The target is a bacterial N-acetyltransferase: MKIFETQRLILRELKIEDISSLFQILNDKDTMSYYPSTYDISGVTKWIEKNMNSYRENGFGLWAVLLKKNNQFIGQCGISLQNINGKIVPEIGYHINKNFWNNGYATESAKACLEFGFKNLRLDEIFIHTYIKNIASQRIAEKIGMTKLYEYEKLLIAHNVKWNHVVYSKKC

The starting design is an antibody Fv: VH: QVQLVQSGAELKKPGSSVKVSCKASGYDFTSSPMNWVKQAPGQGLEWIGRIIVAIDLTHYNQDFKDKATLTVDKSTNTAYMELSSLRSEDTAVYYCARLDDTGLADWGQGTLVTVSS VL: DIQMTQSPSTLSASVGDRVTITCKASENDYGGFSWYQQKPGKAPKLLIYGASNLQTGVPSRFSGSGSGTDFTLTISSLQPDDFATYYCGQLHRTRVTFGQGTKVEVK

Backbone model:
């Protein structure tokens, strides 16, 4: 189901048929360099199913990002409920296929998700949190008008490691 | 073990309001949406709405948007449903139900609201 | 709005019978279809989720099937504990819709 469009992009719900395209992104070492690991096919399938459930439960999740001009799948972007330093909050998340980096697509989709979250989902405050070394993600948060709030040490339970994360937000 | 314990039966006059409580235990209250369901005497189940507890975001059945108001108190792990401008048609048992990834997995025992003059 | 139509409304059966209840949705399910059991004076209980998955603690004599708009609940060999009213339900775009119910009663 299409959710909205931007100048160059279409955002729609993820579907099982997206596994191969999303795998190319979430299994890629360069794209996932600020995450503790990549995803295999089973992990991508569970990721898509988790988001499909989130659309039913919450009315939002991470959406497929397509180019308008040719309907090519280039990534995902959307809003999910995340535990940030002990509090469950709505967060913008995104991953763009590395062949499409440096075109402003992550910023364009994230800004549109922020606006959709305030206007259509009636959310009061929306967050981004990211590994402190992920400078690119921090710049996107700043470009869409978020303010840095604090840093915290996050336990990445599946990998038994602790990484420092920075937290950004914007109020409606 | 998940438990949803609702407040006791209410007898109300037409035109008044009622606030039904649903106290949750045995899980993280903010991790699951809370739903409310109406069952009029001898009738089926009718969904009223839900609240995403963590962020206080509500979704209503269109038929109840001017009748029901859903709220939560996170400090007491309690969900509330207020029914306004009560009429005889509002006489029903009202259930709270926790939504998880399987569906409406856990239900309260129900609260009978009777509206009579 | 999604409408859910159950058949039959009432079903008379004996212990040991195979019982079949159907539910037809006005729109496709996309994985949010469930069956509930309700006994008099009690809250509903989730039996089947995702059309065919048994909830924890539900006996294996219950099964669900179907996809899209047509769904079936089957009790392979009815037991005394199974006389109850059964509801189908669908979660779709944050909404919940129930069928009107099927009462399974003693023949």
């Amino acid at each position: 189901m299409k959710i909205f469009e931007t100048q160059r992009l279409i955002l729609r719900e993820l579907k099982i048929e997206d596994i191969s395209s999303l795998f190319q992104i979430l299994n890629d070492k360069d794209t996932m360099s600020y995450y503790p690991s990549t995803y295999d096919i089973s992990g991508v399938t569970k990721w898509i199913e988790k988001n499909m459930n989130s659309y039913r439960e919450n009315g939002f999740g991470l959406w497929a990002v397509l180019l308008k001009k040719n309907n090519q799948f280039i990534g995902q972007c959307g809003i999910s409920l995340q535990n940030i330093n002990g509090k469950i909050v709505p967060e913008i998340g995104y991953h763009i296929n590395k062949n499409f980096w440096n075109n402003g697509y992550a910023t364009e989709s994230a800004k549109a998700c922020l606006e959709f979250g305030f206007k259509n989902l009636r959310l009061d405050e929306i967050f981004i949190h990211t590994y402190i070394k992920n400078i690119a993600s921090q710049r996107i948060a700043e470009k869409i008008g978020m303010t840095k709030l604090y840093e915290y040490e996050k336990l990445l339970i599946a990998h038994n490691v602790k990484w420092n994360h920075v937290v950004y937000s914007k109020k409606c | 073990q998940v438990q949803l314990v609702q407040s006791g039966a209410e007898l109300k006059k037409p035109g008044s309001s009622v606030k039904v409580s649903c106290k949750a235990s045995g899980y993280d209250f903010t991790s699951s949406p809370m739903n409310w369901v109406k069952q009029a005497p001898g009738q089926g189940l009718e969904w009223i709405g839900r609240i995403i507890v963590a962020i206080d975001l509500t979704h209503y059945n269109q038929d109840f948007k001017d009748k029901a108001t859903l709220t939560v108190d996170k400090s007491t792990n309690t969900a509330y449903m207020e029914l306004s401008s009560l009429r005889s048609e509002d006489t029903a048992v009202y259930y709270c139900a926790r939504l998880d990834d399987t569906g409406l997995a856990d239900w309260g025992q129900g609260t009978l609201v009777t509206v009579s003059s | 709005d999604i409408q859910m139509t159950q058949s039959p409304s009432t079903l008379s059966a004996s212990v040991g019978d195979r019982v079949t209840i159907t539910c037809k949705a006005s729109e496709n399910d996309y994985g949010g279809f469930s069956w509930y059991q309700q006994k008099p004076g009690k809250a509903p209980k989730l039996l089947i989720y995702g059309a065919s998955n048994l909830q924890t603690g539900v006996p294996s004599r219950f099964s669900g099937s179907g996809s899209g708009t047509d769904f079936t609940l089957t009790i392979s060999s009815l037991q005394p504990d199974d006389f109850a009213t059964y509801y189908c339900g669908q979660l779709h775009r944050t909404r919940v819709t129930f069928g009107q119910g099927t009462k399974v009663e003693v023949k």

The site centres on the target's Asn53, Tyr55, Arg56, Glu57 and Asn58, all helical, followed by Gly59 and Phe60 in a loop. It also includes the strand residues Leu81, Ile88, Val89 and Pro90, along with Met1, Glu13, Leu121, Arg122 and Leu123. Binder residues carry H: for the heavy chain or L: for the light, and target residues have no prefix. Numbering is sequential along each chain. All structures and binding effects here are computed, not measured.

How does predicted binding shift, if at all, with L:glycine 32 to alanine, at a CDR-L1 position that only grazes Arg56?

It shifts sharply downward, and the variant has no reliable pose. The loop may lack room for a methyl group or need a backbone shape that glycine adopts more easily. The starting design remains the current lead.

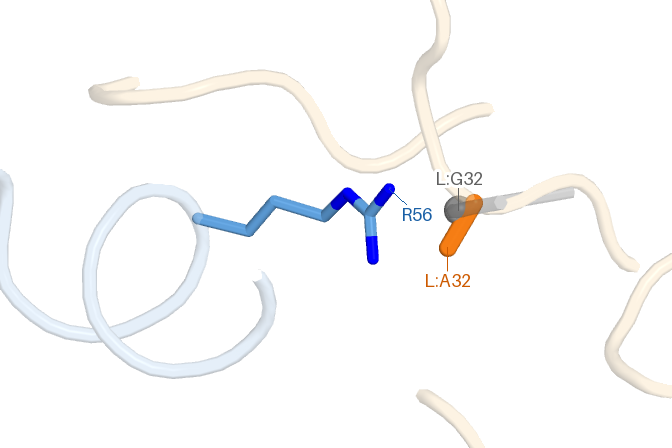
L:glycine 32 to alanine beside Arg56, with the old side chain gray, the new one orange and the target blue. Throughout, dashed lines are the polar contacts of just the one model drawn; a bond that most other predictions lack is treated as absent in the text.

The backbone of L:Tyr30, in CDR-L1, hydrogen-bonds to Arg56. Does L:tyrosine 30 to glycine bring about stronger predicted binding than the current lead's?

No, predicted binding weakens greatly, and the placement becomes uncertain. Glycine can still make backbone hydrogen bonds, so the likelier problem is a looser loop without the ring's support.

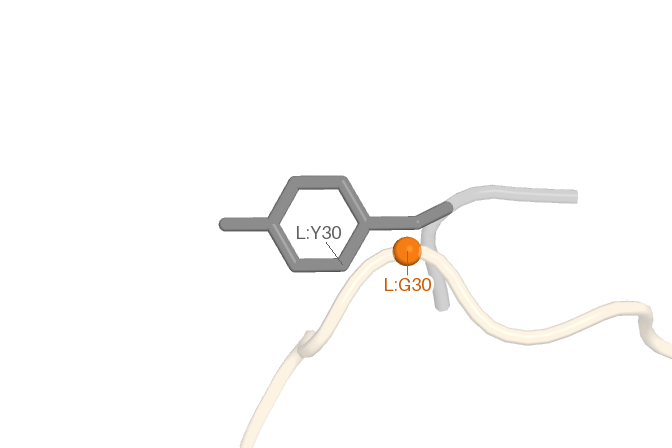
L:tyrosine 30 to glycine, laid onto the earlier design's pose, with no target residue near enough to draw.

H:Arg50, in CDR-H2, hydrogen-bonds to the backbone of Arg56 and Glu57. Is H:arginine 50 to asparagine an upgrade for predicted binding?

Yes, it is a large one, and this variant becomes the current lead. H:Asn50 makes no lasting target contact, but L:Leu91 now rests against Arg56. Removing a long, positive side chain near Arg56 may relieve crowding or repulsion that outweighed the hydrogen bonds.

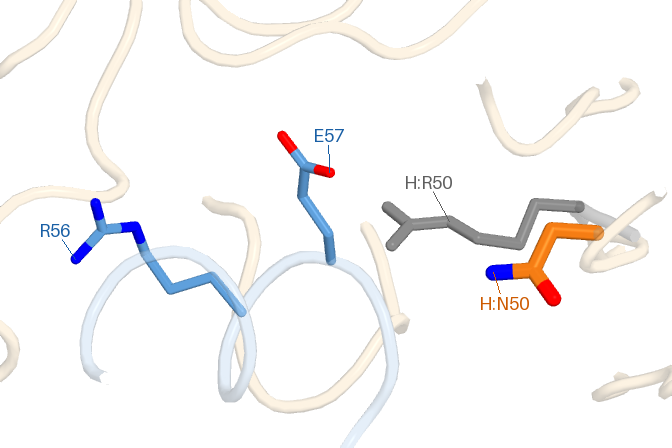
H:arginine 50 to asparagine, with Arg56 and Glu57.

H:Leu57, in CDR-H2, lies against Arg122. Is the H:leucine 57 to arginine variant predicted to outperform the current lead?

No, it underperforms badly, with no dependable pose. Leucine can pack along the hydrocarbon part of an arginine, whereas a second arginine probably brings like charges together.

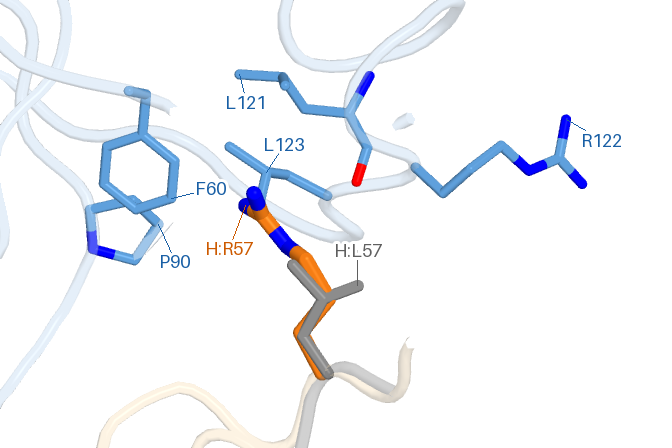
H:leucine 57 to arginine, laid onto the earlier design's pose, with Phe60, Pro90, Leu121, Arg122 and Leu123.

With H:Asn50 in place, L:Gly32 still just brushes Arg56. Which way does L:glycine 32 to alanine move predicted binding now?

It moves downward, though less steeply than before. The alanine also only brushes Arg56, while H:Leu57 loses its contact with Arg122. A poor fit in this loop may tilt the whole binder, and glycine is favored in both settings.

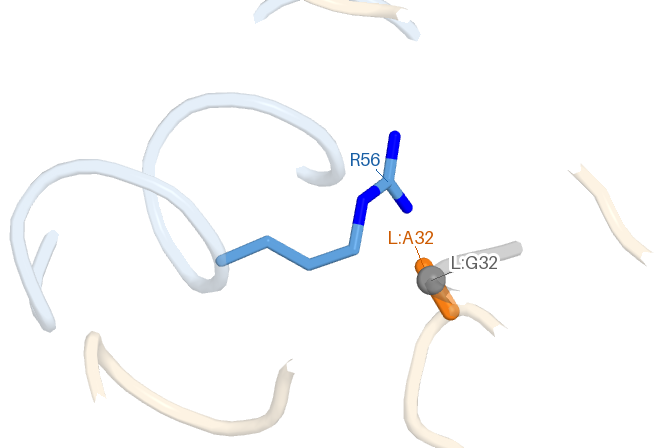
L:glycine 32 to alanine in the H:Asn50 design, with Arg56.

The neighboring L:Gly31 also makes only glancing contact with Arg56. Does L:glycine 31 to alanine strengthen predicted binding?

No, it roughly matches the current lead and is not kept. The alanine stays at the fringe of Arg56, and L:Asp29 gains a salt bridge to that residue without a clear benefit. This position seems to have more freedom than L:Gly32.

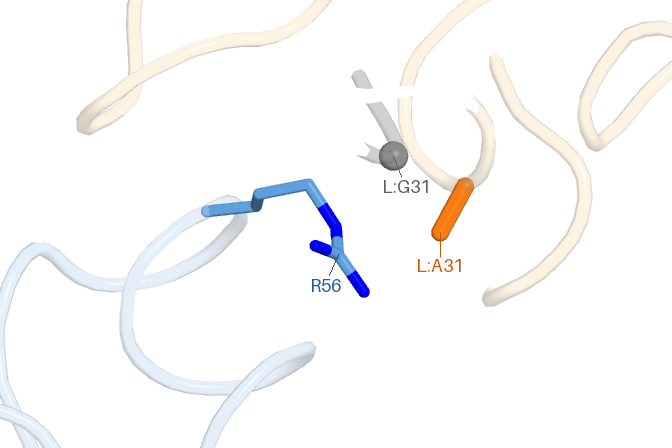
L:glycine 31 to alanine, with Arg56.

H:Leu99, in CDR-H3, sits against Glu57. Is H:leucine 99 to glutamate an upgrade in the predictions?

No, it is a severe downgrade, and no trustworthy pose emerges. The replacement swaps a nonpolar contact for a negative charge beside the target's own, so repulsion and the cost of shedding water are plausible causes.

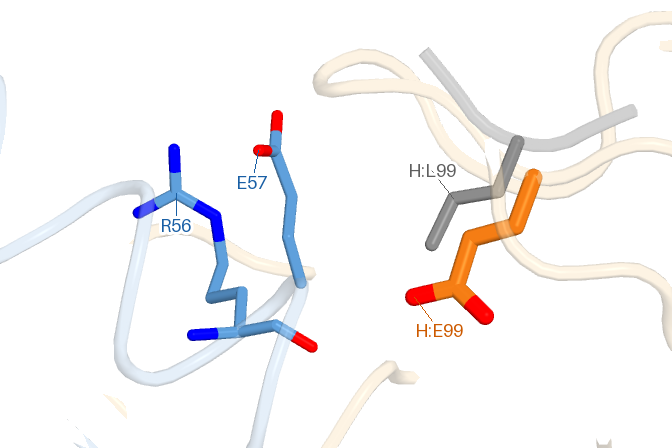
H:leucine 99 to glutamate, with Arg56 and Glu57.

H:His59, in CDR-H2, has no consistent contact with the target. Does the H:histidine 59 to isoleucine variant outperform the current lead in computed binding?

No, it falls far short. Isoleucine makes no consistent contact either, so the contacts do not explain the loss. Histidine may help support the neighboring residues that do reach the target.

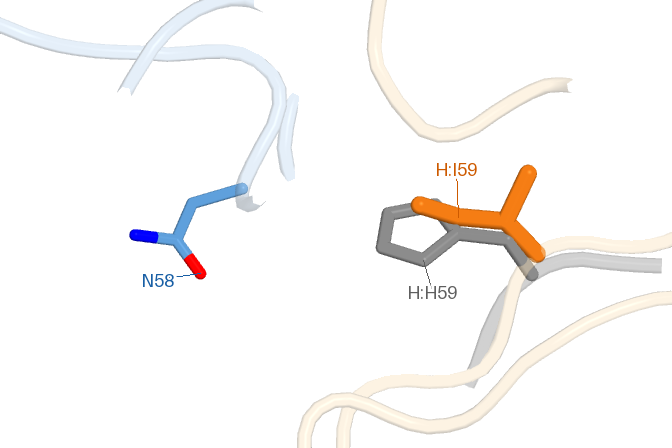
H:histidine 59 to isoleucine, with Asn58.

H:Thr102, in CDR-H3, likewise has no stable hold on the target. What happens to predicted binding with H:threonine 102 to serine?

It shifts upward, and the replacement joins H:Asn50 in the current lead. Serine shows no stable contact in this variant, leaving the gain unexplained. It keeps the hydroxyl while dropping a methyl group, which might let the loop settle more easily.

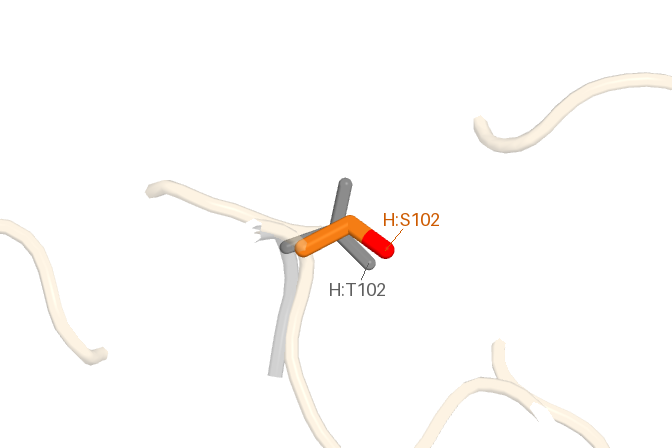
H:threonine 102 to serine, with no target residue close enough to show.

H:Asn50 forms no persistent contact with the target. Does the reversal, H:asparagine 50 to arginine, bring about stronger predicted binding?

No, predicted binding weakens sharply, even though the hydrogen bonds to the backbone of Arg56 and Glu57 return. Both directions of this swap favor asparagine, suggesting that arginine's bulk or charge costs more than its bonds repay.

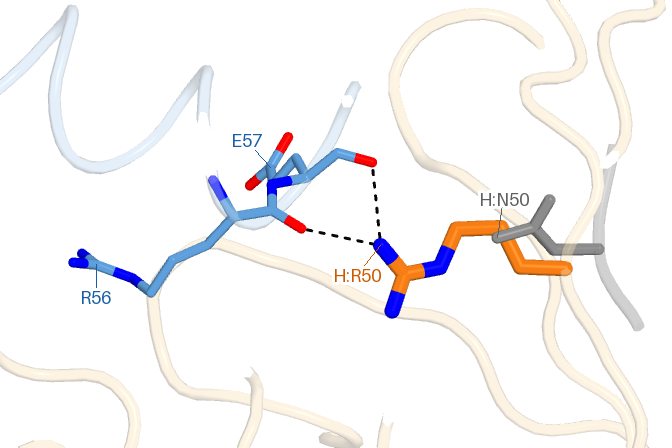
H:asparagine 50 to arginine, with Arg56 and Glu57.

H:Leu57 packs against Arg122 in the current lead. Is H:leucine 57 to isoleucine a predicted upgrade?

No, it is a sideways move, and leucine stays. Isoleucine keeps the Arg122 contact and H:Ile55 gains contacts with Phe60 and Pro90, but H:Thr58 loses its backbone hydrogen bond to Arg122. These changes may cancel out. Given the arginine result, the position appears to suit a medium nonpolar side chain.

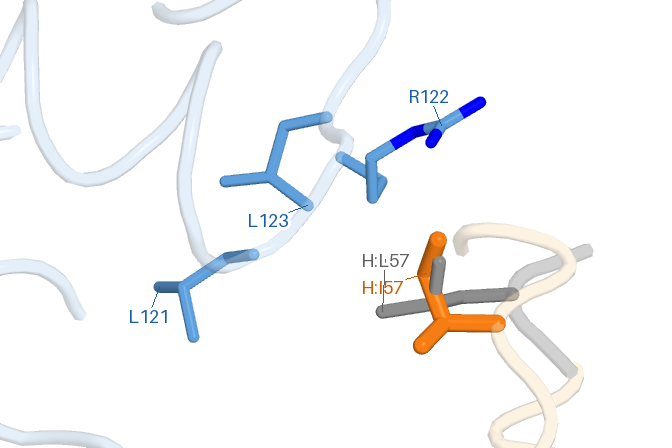
H:leucine 57 to isoleucine, with Leu121, Arg122 and Leu123.

H:Pro33, in CDR-H1, rests on Glu57. Is the H:proline 33 to asparagine variant expected to outperform the current lead?

Yes, it outperforms and becomes the current lead, retaining H:Asn50 and H:Ser102. H:Asn33 hydrogen-bonds to the backbone of Glu57 and to Asn58. Its small amide can donate and accept hydrogen bonds, which probably suits this polar end of the helix better than proline's ring.

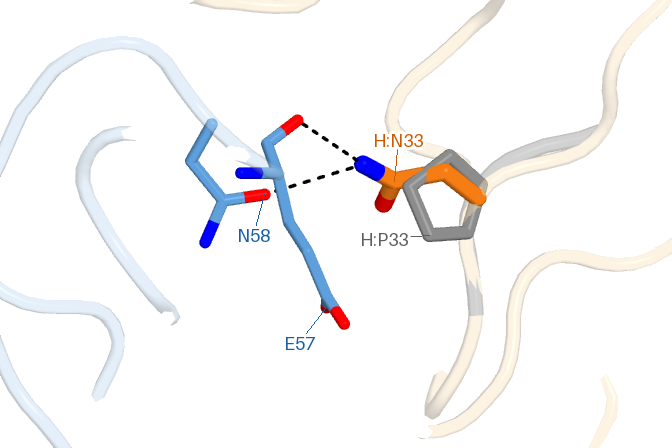
H:proline 33 to asparagine, with Glu57 and Asn58.

H:Ala54, in CDR-H2, touches Ile88. How does predicted binding respond to H:alanine 54 to phenylalanine?

It drops steeply. Phenylalanine still touches Ile88 but gains no new partner. Although both residues are nonpolar, the ring is probably too large for a space that a methyl group already fills.

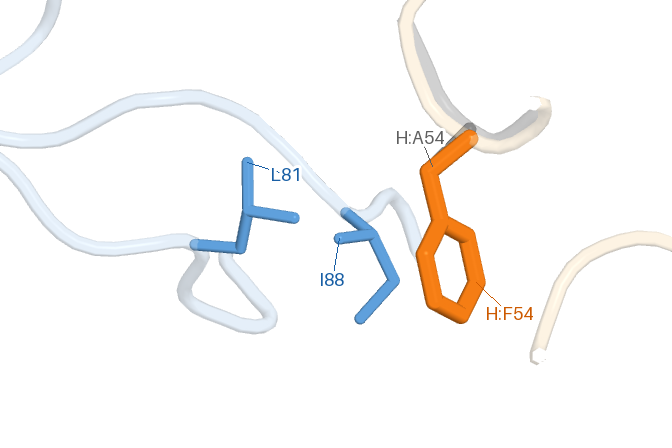
H:alanine 54 to phenylalanine, with Leu81 and Ile88.

L:Arg93, in CDR-L3, leans on Met1. Does L:arginine 93 to leucine give stronger predicted binding than the current lead's?

No, the two are about level, and arginine stays. Leucine keeps the Met1 contact and adds Tyr55. The positive charge therefore seems dispensable, and either side chain may offer enough hydrocarbon surface for packing.

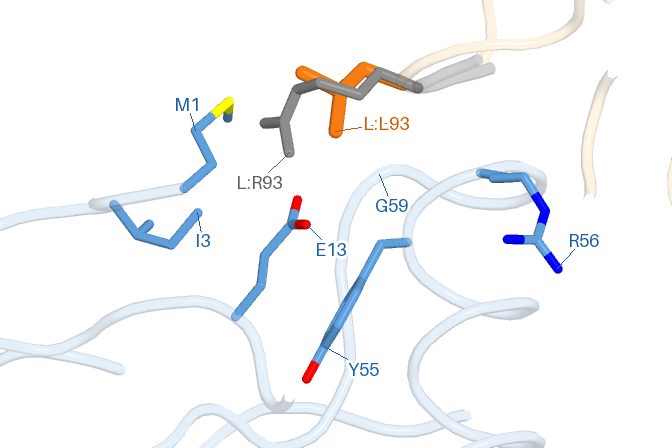
L:arginine 93 to leucine, with Met1, Ile3, Glu13, Tyr55, Arg56 and Gly59.

L:Gly31 still only skims Arg56. Is L:glycine 31 to lysine an upgrade for predicted binding?

No, it is a sideways move and is not carried forward. Lysine also skims Arg56, while H:Leu57 picks up a contact with Leu123. Since both alanine and lysine are tolerated, a side chain here probably points toward solvent.

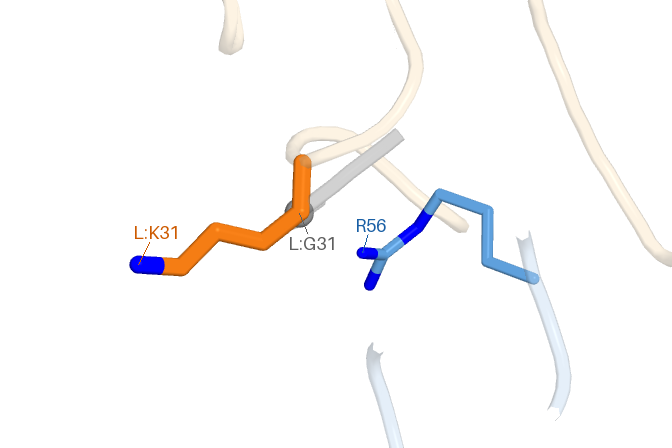
L:glycine 31 to lysine, with Arg56.

The best design overall combines H:proline 33 to asparagine, H:arginine 50 to asparagine and H:threonine 102 to serine: VH: QVQLVQSGAELKKPGSSVKVSCKASGYDFTSSNMNWVKQAPGQGLEWIGNIIVAIDLTHYNQDFKDKATLTVDKSTNTAYMELSSLRSEDTAVYYCARLDDSGLADWGQGTLVTVSS VL: DIQMTQSPSTLSASVGDRVTITCKASENDYGGFSWYQQKPGKAPKLLIYGASNLQTGVPSRFSGSGSGTDFTLTISSLQPDDFATYYCGQLHRTRVTFGQGTKVEVK

Its predicted binding is far better than the starting design's, and its interface is modelled with confidence. In this complex H:Ser102 hydrogen-bonds to Asn53, Arg56 and Glu57, contacts it lacked when first introduced.

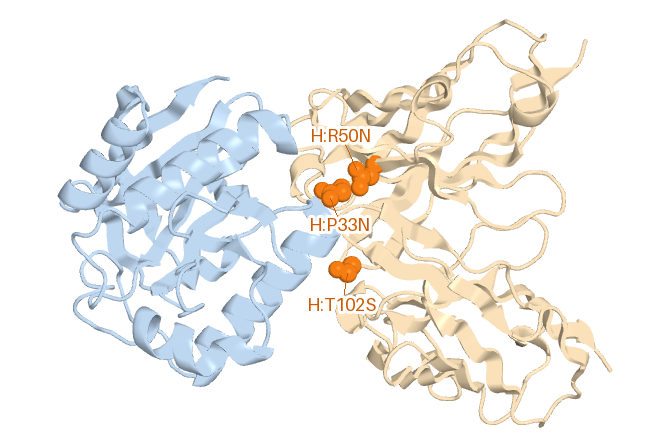
The whole final complex, with the target pale blue, the binder pale orange and the side chains that differ from the start as orange spheres.

What does this target want from a binder?

The predictions favor a close fit around Arg56, Glu57 and Asn58. Small, neutral, polar side chains suit this area: H:Asn33 and H:Ser102 supply hydrogen bonds, while H:Asn50 seems to help by leaving room. L:Asp29 pairs with the charge of Arg56, and L:Thr94 bonds to that residue backbone to backbone. H:Leu99, L:Leu91 and H:Ile52 add nonpolar packing along the same stretch.

Beside it, the predictions favor modest nonpolar residues in CDR-H2: H:Ala54 against Ile88, H:Ile55 against Leu81, and leucine or isoleucine at H:57 against Arg122, which also bonds to the backbone of H:Thr58. They favor keeping L:Tyr30, L:Gly32 and H:His59, possibly for loop shape, while L:31 and L:93 tolerate the replacements tried. They disfavor arginine at H:50 or H:57, glutamate at H:99 and a large ring at H:54, all of which put like charge or extra bulk close to the target.